The target is a bacterial transcriptional regulator, an HTH-type FeoC domain-containing protein: MILTDIQVYLEKCGKISLAELALHFQMDANAMRPLLKRLIHKGRIRLMTGEKCTNCCNCASEMIEFYEWVGLSHS

The starting binder is an antibody Fv, made of a VH and a VL chain: VH: QVQLVQSGAEVKKPGASVKVSCKAFGYTFTDHGIHWVRQAPGQGLEWVGWIDPDDGVTRYAQKFQGRVTMTRDTSISTAYMELSRLRSDDTAVYYCARNIFEEPLAFGSWGQGTMVTVSS VL: DIQMTQSPSSVSASVGDRVTIACQASQYINKLVNWYQQRPGKAPQLLIYKASTLQSGVPSRFSGSGSGTDFTLTINSLQPEDFATYYCQQGYNIGLTFGGGTKLEIK

In silico complex, binder last:
């Protein structure tokens, strides 16, 4: 059930950081990574790591982990 | 080692339906999405759709919406693509493919392909 | 749909040559381009994903670059086994599209 809850939340958000996911689900970020990898394998989400963002106002680290929904739109 | 094995070639008349199978080996079938891609003779590649074998959720390319149905049987690790109301321009090799671990829309494992010929 | 325009449609080259194939997306797709090699009568094989990341087992003579809308695949020191058709594919959103292909003929 937790995997489904994470999937539904990611679909709603579209793009969200690992840190925000961990905060929302009150989980350790390292415990979340295996769950997020399962969603990547299913073809539901994508990992976006360490992208240099010269135009991003909040890019404090190249190691920022973001996850993006790539599955079906919910509109 | 991941392997996708597809059913044999099919010859159909216009208006018929075809169902192509794709049996998965070397991984847990329900852990990865399955995509279908076709290639008309001498032409490029065209995405047909996707299925999540875990829950059976599907997404189809708009061009095929209403004519394609993707299903699976988890007990035999097999995905299916059925295309109905066949036309001559549906003549193609149909591939199943699985995404790589690192990227959901990159296809690292492919079936050998199934030739579907539609002729009167 | 995001259209992928691939050029050239064919190229002739000799063993040892450097070959560059271009792919252009009809809209911004970040680095979310994949490259495939297809030998005659065979299924496609993934070479590169996310524009520049080499798939495991792919020789280092293959490289990719680009971001936004313009992408390239480069083969350094062409080998006889590189005779094939090459496709780019956008992996930005579902509703995937492929380039028209580039047939590489070795002469």
């Amino acid at each position: 059930m937790i995997l489904t809850d994470i999937q539904v939340y990611l679909e709603k958000c579209g793009k969200i950081s690992l840190a925000e996911l961990a905060l929302h689900f009150q989980m350790d970020a390292n415990a979340m990574r295996p769950l997020l990898k399962r969603l990547i394998h299913k073809g539901r989400i994508r990992l976006m790591t360490g992208e240099k963002c010269t135009n991003c106002c909040n890019c404090a680290s190249e190691m920022i982990e973001f996850y993006e929904w790539v599955g079906l739109s919910h509109s | 080692q991941v392997q996708l094995v597809q059913s044999g070639a099919e010859v159909k008349k216009p208006g018929a339906s075809v169902k192509v199978s794709c049996k998965a080996f070397g991984y847990t079938f329900t852990d990865h999405g399955i995509h279908w891609v076709r290639q008309a003779p001498g032409q490029g590649l065209e995405w047909v759709g996707w299925i999540d074998p875990d829950d059976g959720v599907t997404r189809y390319a708009q061009k095929f919406q209403g004519r394609v149905t993707m299903t699976r049987d988890t007990s035999i690790s097999t995905a299916y693509m059925e295309l109905s109301r066949l036309r001559s321009d549906d003549t193609a090799v149909y591939y199943c493919a699985r995404n790589i671990f690192e990227e959901p829309l990159a296809f690292g494992s492919w079936g050998q392909g199934t030739m579907v010929t539609v002729s009167s | 749909d995001i259209q992928m325009t691939q050029s050239p449609s064919s190229v002739s080259a000799s063993v040892g040559d450097r070959v560059t194939i271009a792919c252009q997306a009809s809209q911004y797709i970040n680095k979310l381009v994949n490259w495939y090699q297809q030998r005659p009568g065979k299924a496609p094989q993934l070479l590169i994903y996310k524009a520049s990341t080499l798939q495991s087992g792919v020789p280092s003579r293959f490289s990719g670059s680009g971001s936004g809308t313009d992408f390239t695949l480069t083969i350094n020191s062409l080998q006889p086994e590189d005779f094939a058709t090459y496709y780019c594919q956008q992996g930005y959103n579902i509703g995937l599209t492929f380039g028209g292909g580039t047939k590489l003929e070795i002469k």

The site on the target includes a helical stretch bearing His41 and Lys42, a turn at Gly43 and Arg44, and a strand from Ile45 to Met48. Loops contribute Glu51 and the segment from Val70 to His74. Binder residues are marked VH or VL, and numbering is sequential along each chain rather than by an antibody scheme.

All structures and outcomes here are computed predictions, untested by experiment. Each mutant is made from the running best and compared with it. At first that is the starting design, which cannot be placed on the target with confidence.

## Mutant 1: VH Asp52 and VL Tyr92

If you try VH Asp52 to Pro together with VL Tyr92 to Phe, what do you expect for binding?

Prediction: A decline. In CDR-H2, proline removes a negative charge and restricts the backbone. In CDR-L3, phenylalanine keeps the aromatic ring but drops its hydroxyl. Neither design has a reliable pose, so contacts cannot explain the result, and neither replacement can be blamed alone. Both are set aside.

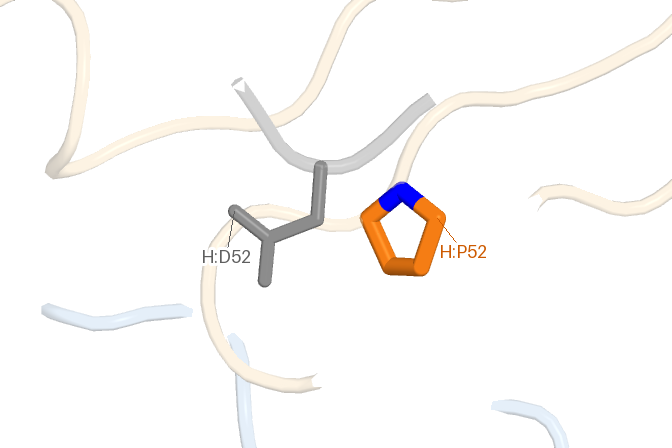
VH Asp52 to Pro, with the old binder laid onto the new pose, shows the old side chain in gray and the new in orange, while target residues, blue in close-ups, are too distant to be drawn. Throughout, dashed lines are the polar contacts of just the one model drawn; the text follows the consensus of the predictions, so the two can differ.

## Mutant 2: VH Asn99

Is the VH Asn99 to Asp mutant predicted to be a stronger binder?

Prediction: No, a weaker one. This CDR-H3 replacement keeps nearly the same shape but turns a neutral amide into a charged carboxylate. Losing the amide's hydrogen bond donor may matter, though both poses are too uncertain to confirm it. VH Asn99 stays.

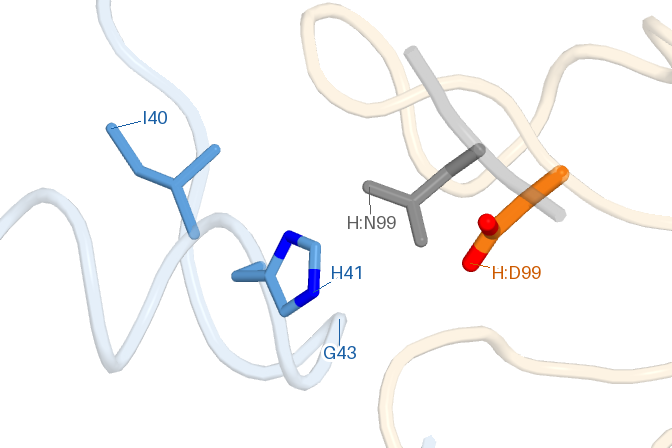
VH Asn99 to Asp is shown with target Ile40, His41 and Gly43.

## Mutant 3: VH Asp54 and Thr58

Do VH Asp54 to Trp and VH Thr58 to Phe together reduce the predicted affinity?

Prediction: Yes, affinity seems to decrease. Small polar side chains in CDR-H2 give way to bulky aromatics, and a negative charge disappears. Either bulk or charge could be responsible, but there are no trustworthy contacts to decide between them. Neither replacement is kept.

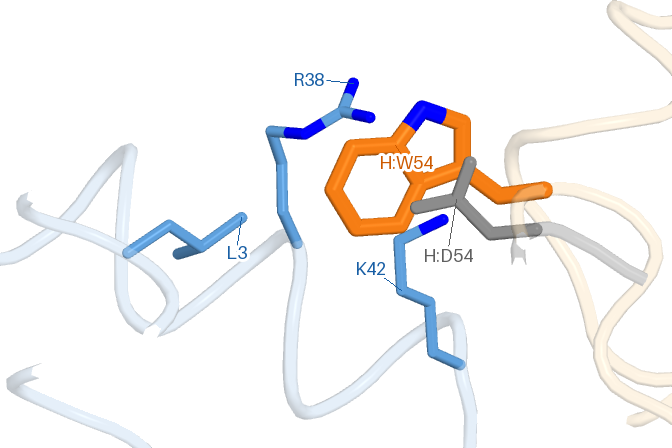
VH Asp54 to Trp is shown with target Leu3, Arg38 and Lys42.

## Mutant 4: VH Pro104

What would you anticipate for binding from VH Pro104 to Asn?

Prediction: A decline. Proline limits the shapes CDR-H3 can adopt, whereas asparagine is more flexible and more polar. A looser loop is one possible cause, although the binder's placement remains unresolved. The starting design is still the running best.

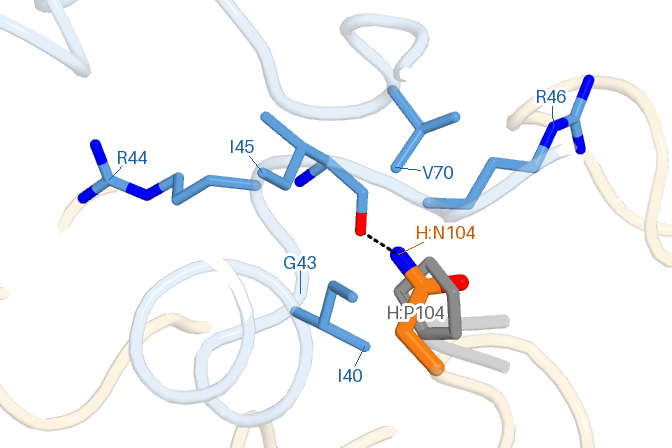
VH Pro104 to Asn is shown with target Ile40, Gly43 through Arg46, and Val70.

## Mutant 5: VL Leu32

Should we expect VL Leu32 to Trp to give a stronger binder?

Prediction: No, it binds about as well. A much larger hydrophobic side chain in CDR-L1 brings no apparent benefit or penalty. With no dependable pose before or after, contacts offer no explanation. VL Leu32 is retained.

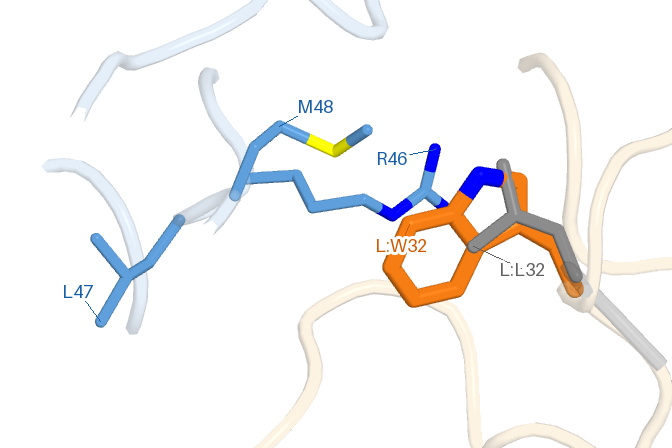
VL Leu32 to Trp is shown with target Arg46, Leu47 and Met48.

## Mutant 6: VH Val57

Does VH Val57 to Asp reduce the binder's computed affinity for the target?

Prediction: No, affinity seems to increase. With valine at this CDR-H2 position, the binder has no settled placement. With aspartate it has one, and the new carboxylate forms a salt bridge with target Arg44. Valine cannot pair with arginine's positive charge, so charge complementarity is the likely reason for the gain. This mutant becomes the running best.

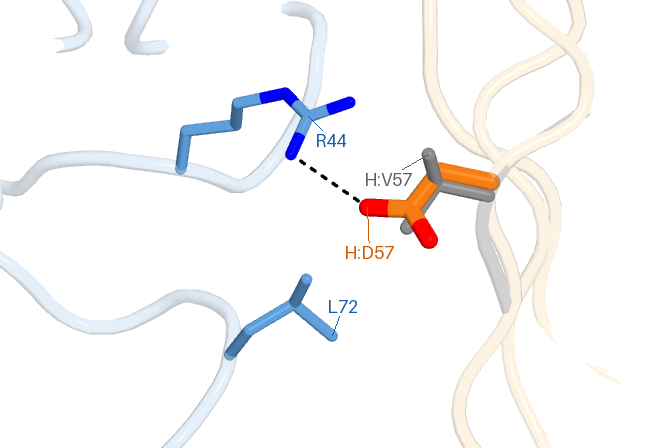
VH Val57 to Asp is shown with target Arg44 and Leu72.

## Mutant 7: VH His32 and VL Ile94

If you combine VH His32 to Phe with VL Ile94 to Gln, what outcome for binding do you anticipate?

Prediction: An improvement. In CDR-H1, phenylalanine rests against target His41 as histidine does before it. In CDR-L3, isoleucine simply lies against target Gly71. Glutamine keeps that contact, extends to target Leu72 and hydrogen bonds to its backbone, while its own main chain bonds to that of target Val70.

Elsewhere, VH Trp47 now meets target Leu72 and VH Arg59 hydrogen bonds to target His74, though VL Lys50 loses its bond to the backbone of target Leu47. A closer fit to the target's terminal loop plausibly explains the gain, but neither replacement is tested alone. Both carry forward.

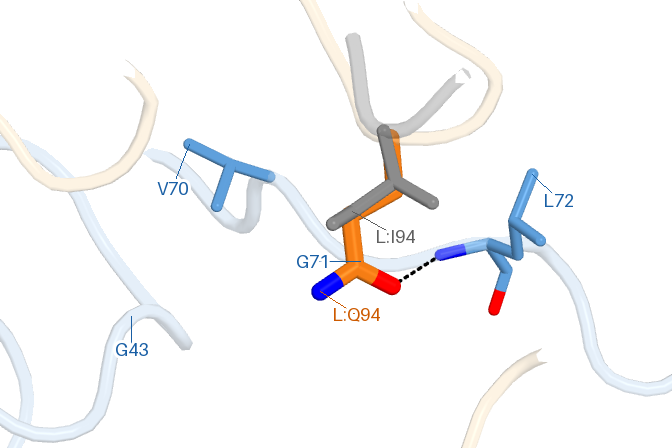
VL Ile94 to Gln is shown with target Gly43, Val70, Gly71 and Leu72.

## Mutant 8: VL Gly91 and Tyr92

Is a mutant with VL Gly91 to Arg and VL Tyr92 to Pro expected to bind more strongly?

Prediction: No, it is a far weaker binder. In the running best, both CDR-L3 residues use their backbones to hydrogen bond with target Arg46. The mutant can no longer be placed reliably. Arginine may bring unwelcome bulk and positive charge near target Arg46, and proline may distort the backbone that receives it. Their separate effects are unknown, and both are dropped.

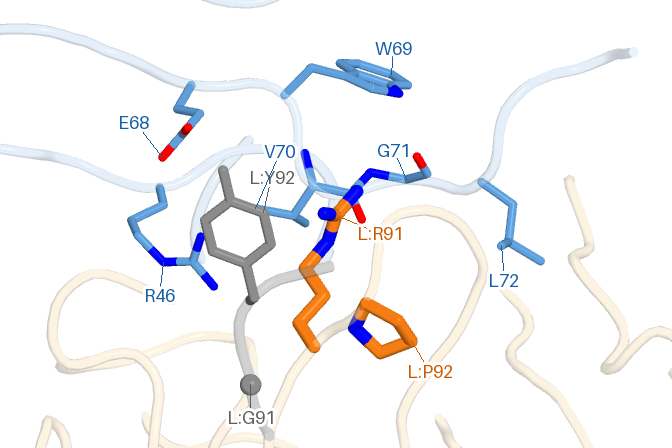
VL Gly91 to Arg and VL Tyr92 to Pro are laid onto the earlier design's pose, with target Arg46 and Glu68 through Leu72.

## Mutant 9: VL Gln94

Does VL Gln94 to Gly lower the modelled affinity?

Prediction: Yes, affinity seems to fall. Glycine still makes a main-chain hydrogen bond, now with target Gly71 instead of Val70. However, glutamine's packing against target Gly71 and Leu72 is gone, as is its bond to the Leu72 backbone. VH Arg59 also loses its hydrogen bond to target His74. This suggests that the glutamine side chain helps hold the target loop, and VL Gln94 stays.

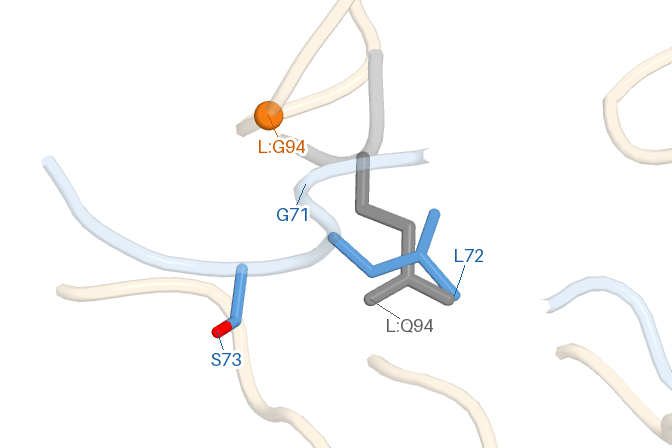
VL Gln94 to Gly is shown with target Gly71, Leu72 and Ser73, the old binder laid onto the new pose.

## Mutant 10: VL Asn93

What do you expect VL Asn93 to Arg to do to binding?

Prediction: An improvement. Asparagine at this CDR-L3 position only grazes target Val70. The longer, positively charged arginine brushes target Trp69 as well, but forms no salt bridge. Such light contacts do not explain the gain. VL Arg93 joins the running best.

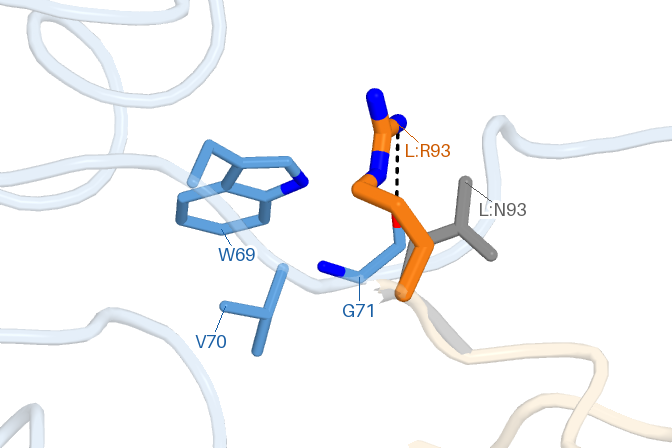
VL Asn93 to Arg is shown with target Trp69, Val70 and Gly71.

## Mutant 11: VL Leu32

Is the VL Leu32 to Tyr mutant predicted to bind more tightly?

Prediction: No, it binds about as well. Leucine and tyrosine both lie against target Arg46, and the ring and hydroxyl add no new interaction. Together with the earlier tryptophan result, this suggests that the position accepts larger side chains without rewarding them. Leucine remains.

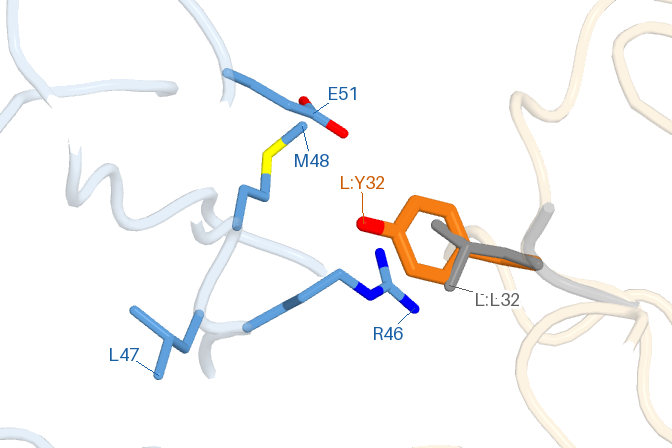
VL Leu32 to Tyr is shown with target Arg46, Leu47, Met48 and Glu51.

## Mutant 12: VH Glu103

Does VH Glu103 to Asp reduce the expected affinity?

Prediction: No, affinity seems steady. Aspartate is one methylene shorter, yet it preserves the salt bridge from CDR-H3 to target Arg46, so either length of acid appears to serve. A hydrogen bond also appears between VL Asn30 and target Glu51, without a net gain. The running best keeps glutamate.

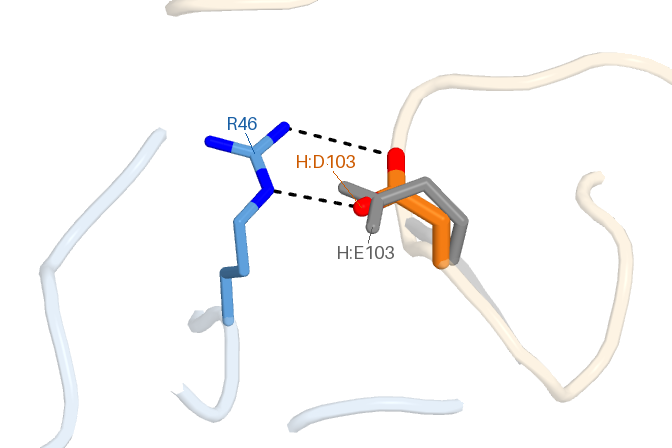
VH Glu103 to Asp is shown with target Arg46.

## Mutant 13: VH Phe101

If you try VH Phe101 to Pro, how do you expect binding to respond?

Prediction: An improvement. Both side chains sit against target His41, so the contacts alone do not account for the difference. The large aromatic ring seems dispensable, and proline may stiffen CDR-H3 in a shape that suits the site. The replacement is carried forward.

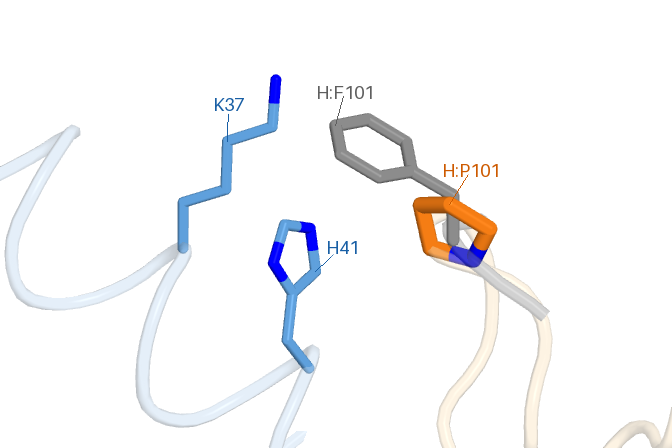
VH Phe101 to Pro is shown with target Lys37 and His41.

## Mutant 14: VH Phe32 and Asp52

Do VH Phe32 to Leu and VH Asp52 to Lys make a stronger predicted binder?

Prediction: No, a much weaker one. In the running best, VH Phe32 leans on target His41, while VH Asp52 nestles against target Lys42 and Arg44 and forms salt bridges with them. The mutant has no dependable pose. Placing lysine beside those positive groups probably turns attraction into repulsion, though losing the aromatic ring at VH position 32 may contribute. Neither replacement is kept.

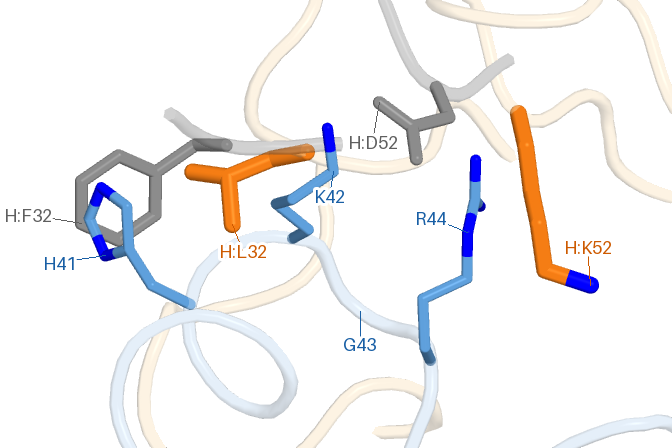
VH Asp52 to Lys and VH Phe32 to Leu are shown with target His41, Lys42, Gly43 and Arg44.

## Mutant 15: VH Asp52

Does VH Asp52 to Trp reduce the predicted affinity?

Prediction: Yes, affinity seems to drop sharply. Tryptophan lies against target Arg44 and hydrogen bonds to the backbone of target Lys42, but cannot reproduce aspartate's salt bridges with them.

The surrounding interface also shifts. VH Gly33 loses its main-chain bond with target His41, VH Trp47 leaves target Leu72, and VH Trp50 loses its bond to the target Lys42 backbone. In exchange, VH Asp31 makes a main-chain bond with target Lys42, VH Trp50 meets target Val70, and VH Asp54 pairs with target Arg44. These gains apparently cannot make up for losing a compact acid here. VH Asp52 stays.

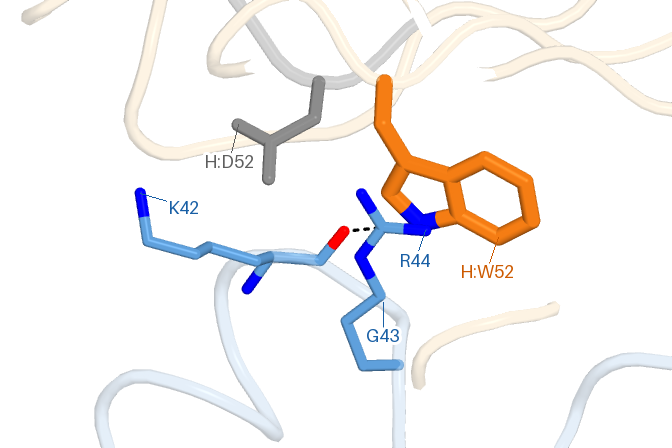
VH Asp52 to Trp is shown with target Lys42, Gly43 and Arg44.

## The overall best

Mutant 13 is the best design of the series: VH: QVQLVQSGAEVKKPGASVKVSCKAFGYTFTDFGIHWVRQAPGQGLEWVGWIDPDDGDTRYAQKFQGRVTMTRDTSISTAYMELSRLRSDDTAVYYCARNIPEEPLAFGSWGQGTMVTVSS VL: DIQMTQSPSSVSASVGDRVTIACQASQYINKLVNWYQQRPGKAPQLLIYKASTLQSGVPSRFSGSGSGTDFTLTINSLQPEDFATYYCQQGYRQGLTFGGGTKLEIK

It carries VH His32 to Phe, Val57 to Asp and Phe101 to Pro, with VL Asn93 to Arg and Ile94 to Gln. It is predicted to be far better than the starting design, and its interface is modelled with confidence.

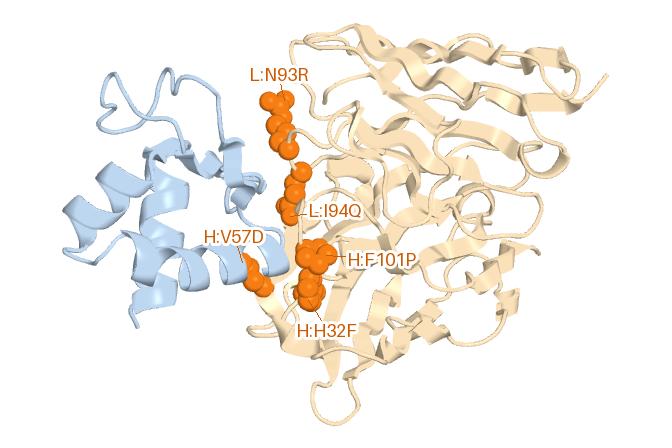
The whole final complex shows the target in pale blue and the binder in pale orange, with side chains that differ from the start as orange spheres.

## What this target wants

The predictions favor an acidic CDR-H2 facing target Lys42 and Arg44. In the final model, VH Asp52 pairs with both, VH Asp54 with the lysine, and VH Asp55 and Asp57 with the arginine. Target Arg46 is met by an acid at VH position 103, where Glu or Asp serves, and by the backbones of VL Gly91 and Tyr92.

Around target His41, the favored design packs VH Phe32 and Pro101 against the residue, while VH Gly33 and Asn99 hydrogen bond to its backbone. VH Pro104 fits against target Gly43, Arg46 and Val70. These contacts may explain why replacing VH Asn99 or Pro104 fares poorly. Along the target's terminal loop, the predictions favor a long polar glutamine at VL position 94, supported by VH Trp47 and Arg59. Arginine is preferred to asparagine at VL position 93 for unclear reasons, and VL position 32 tolerates Leu, Tyr or Trp.

The predictions argue most clearly against trading VH Asp52 for a bulky side chain, and also against stripping VL Gln94 to glycine. On the less direct evidence of paired replacements, they disfavor removing or reversing acidic charges in CDR-H2 and crowding or constraining the CDR-L3 backbone beside target Arg46.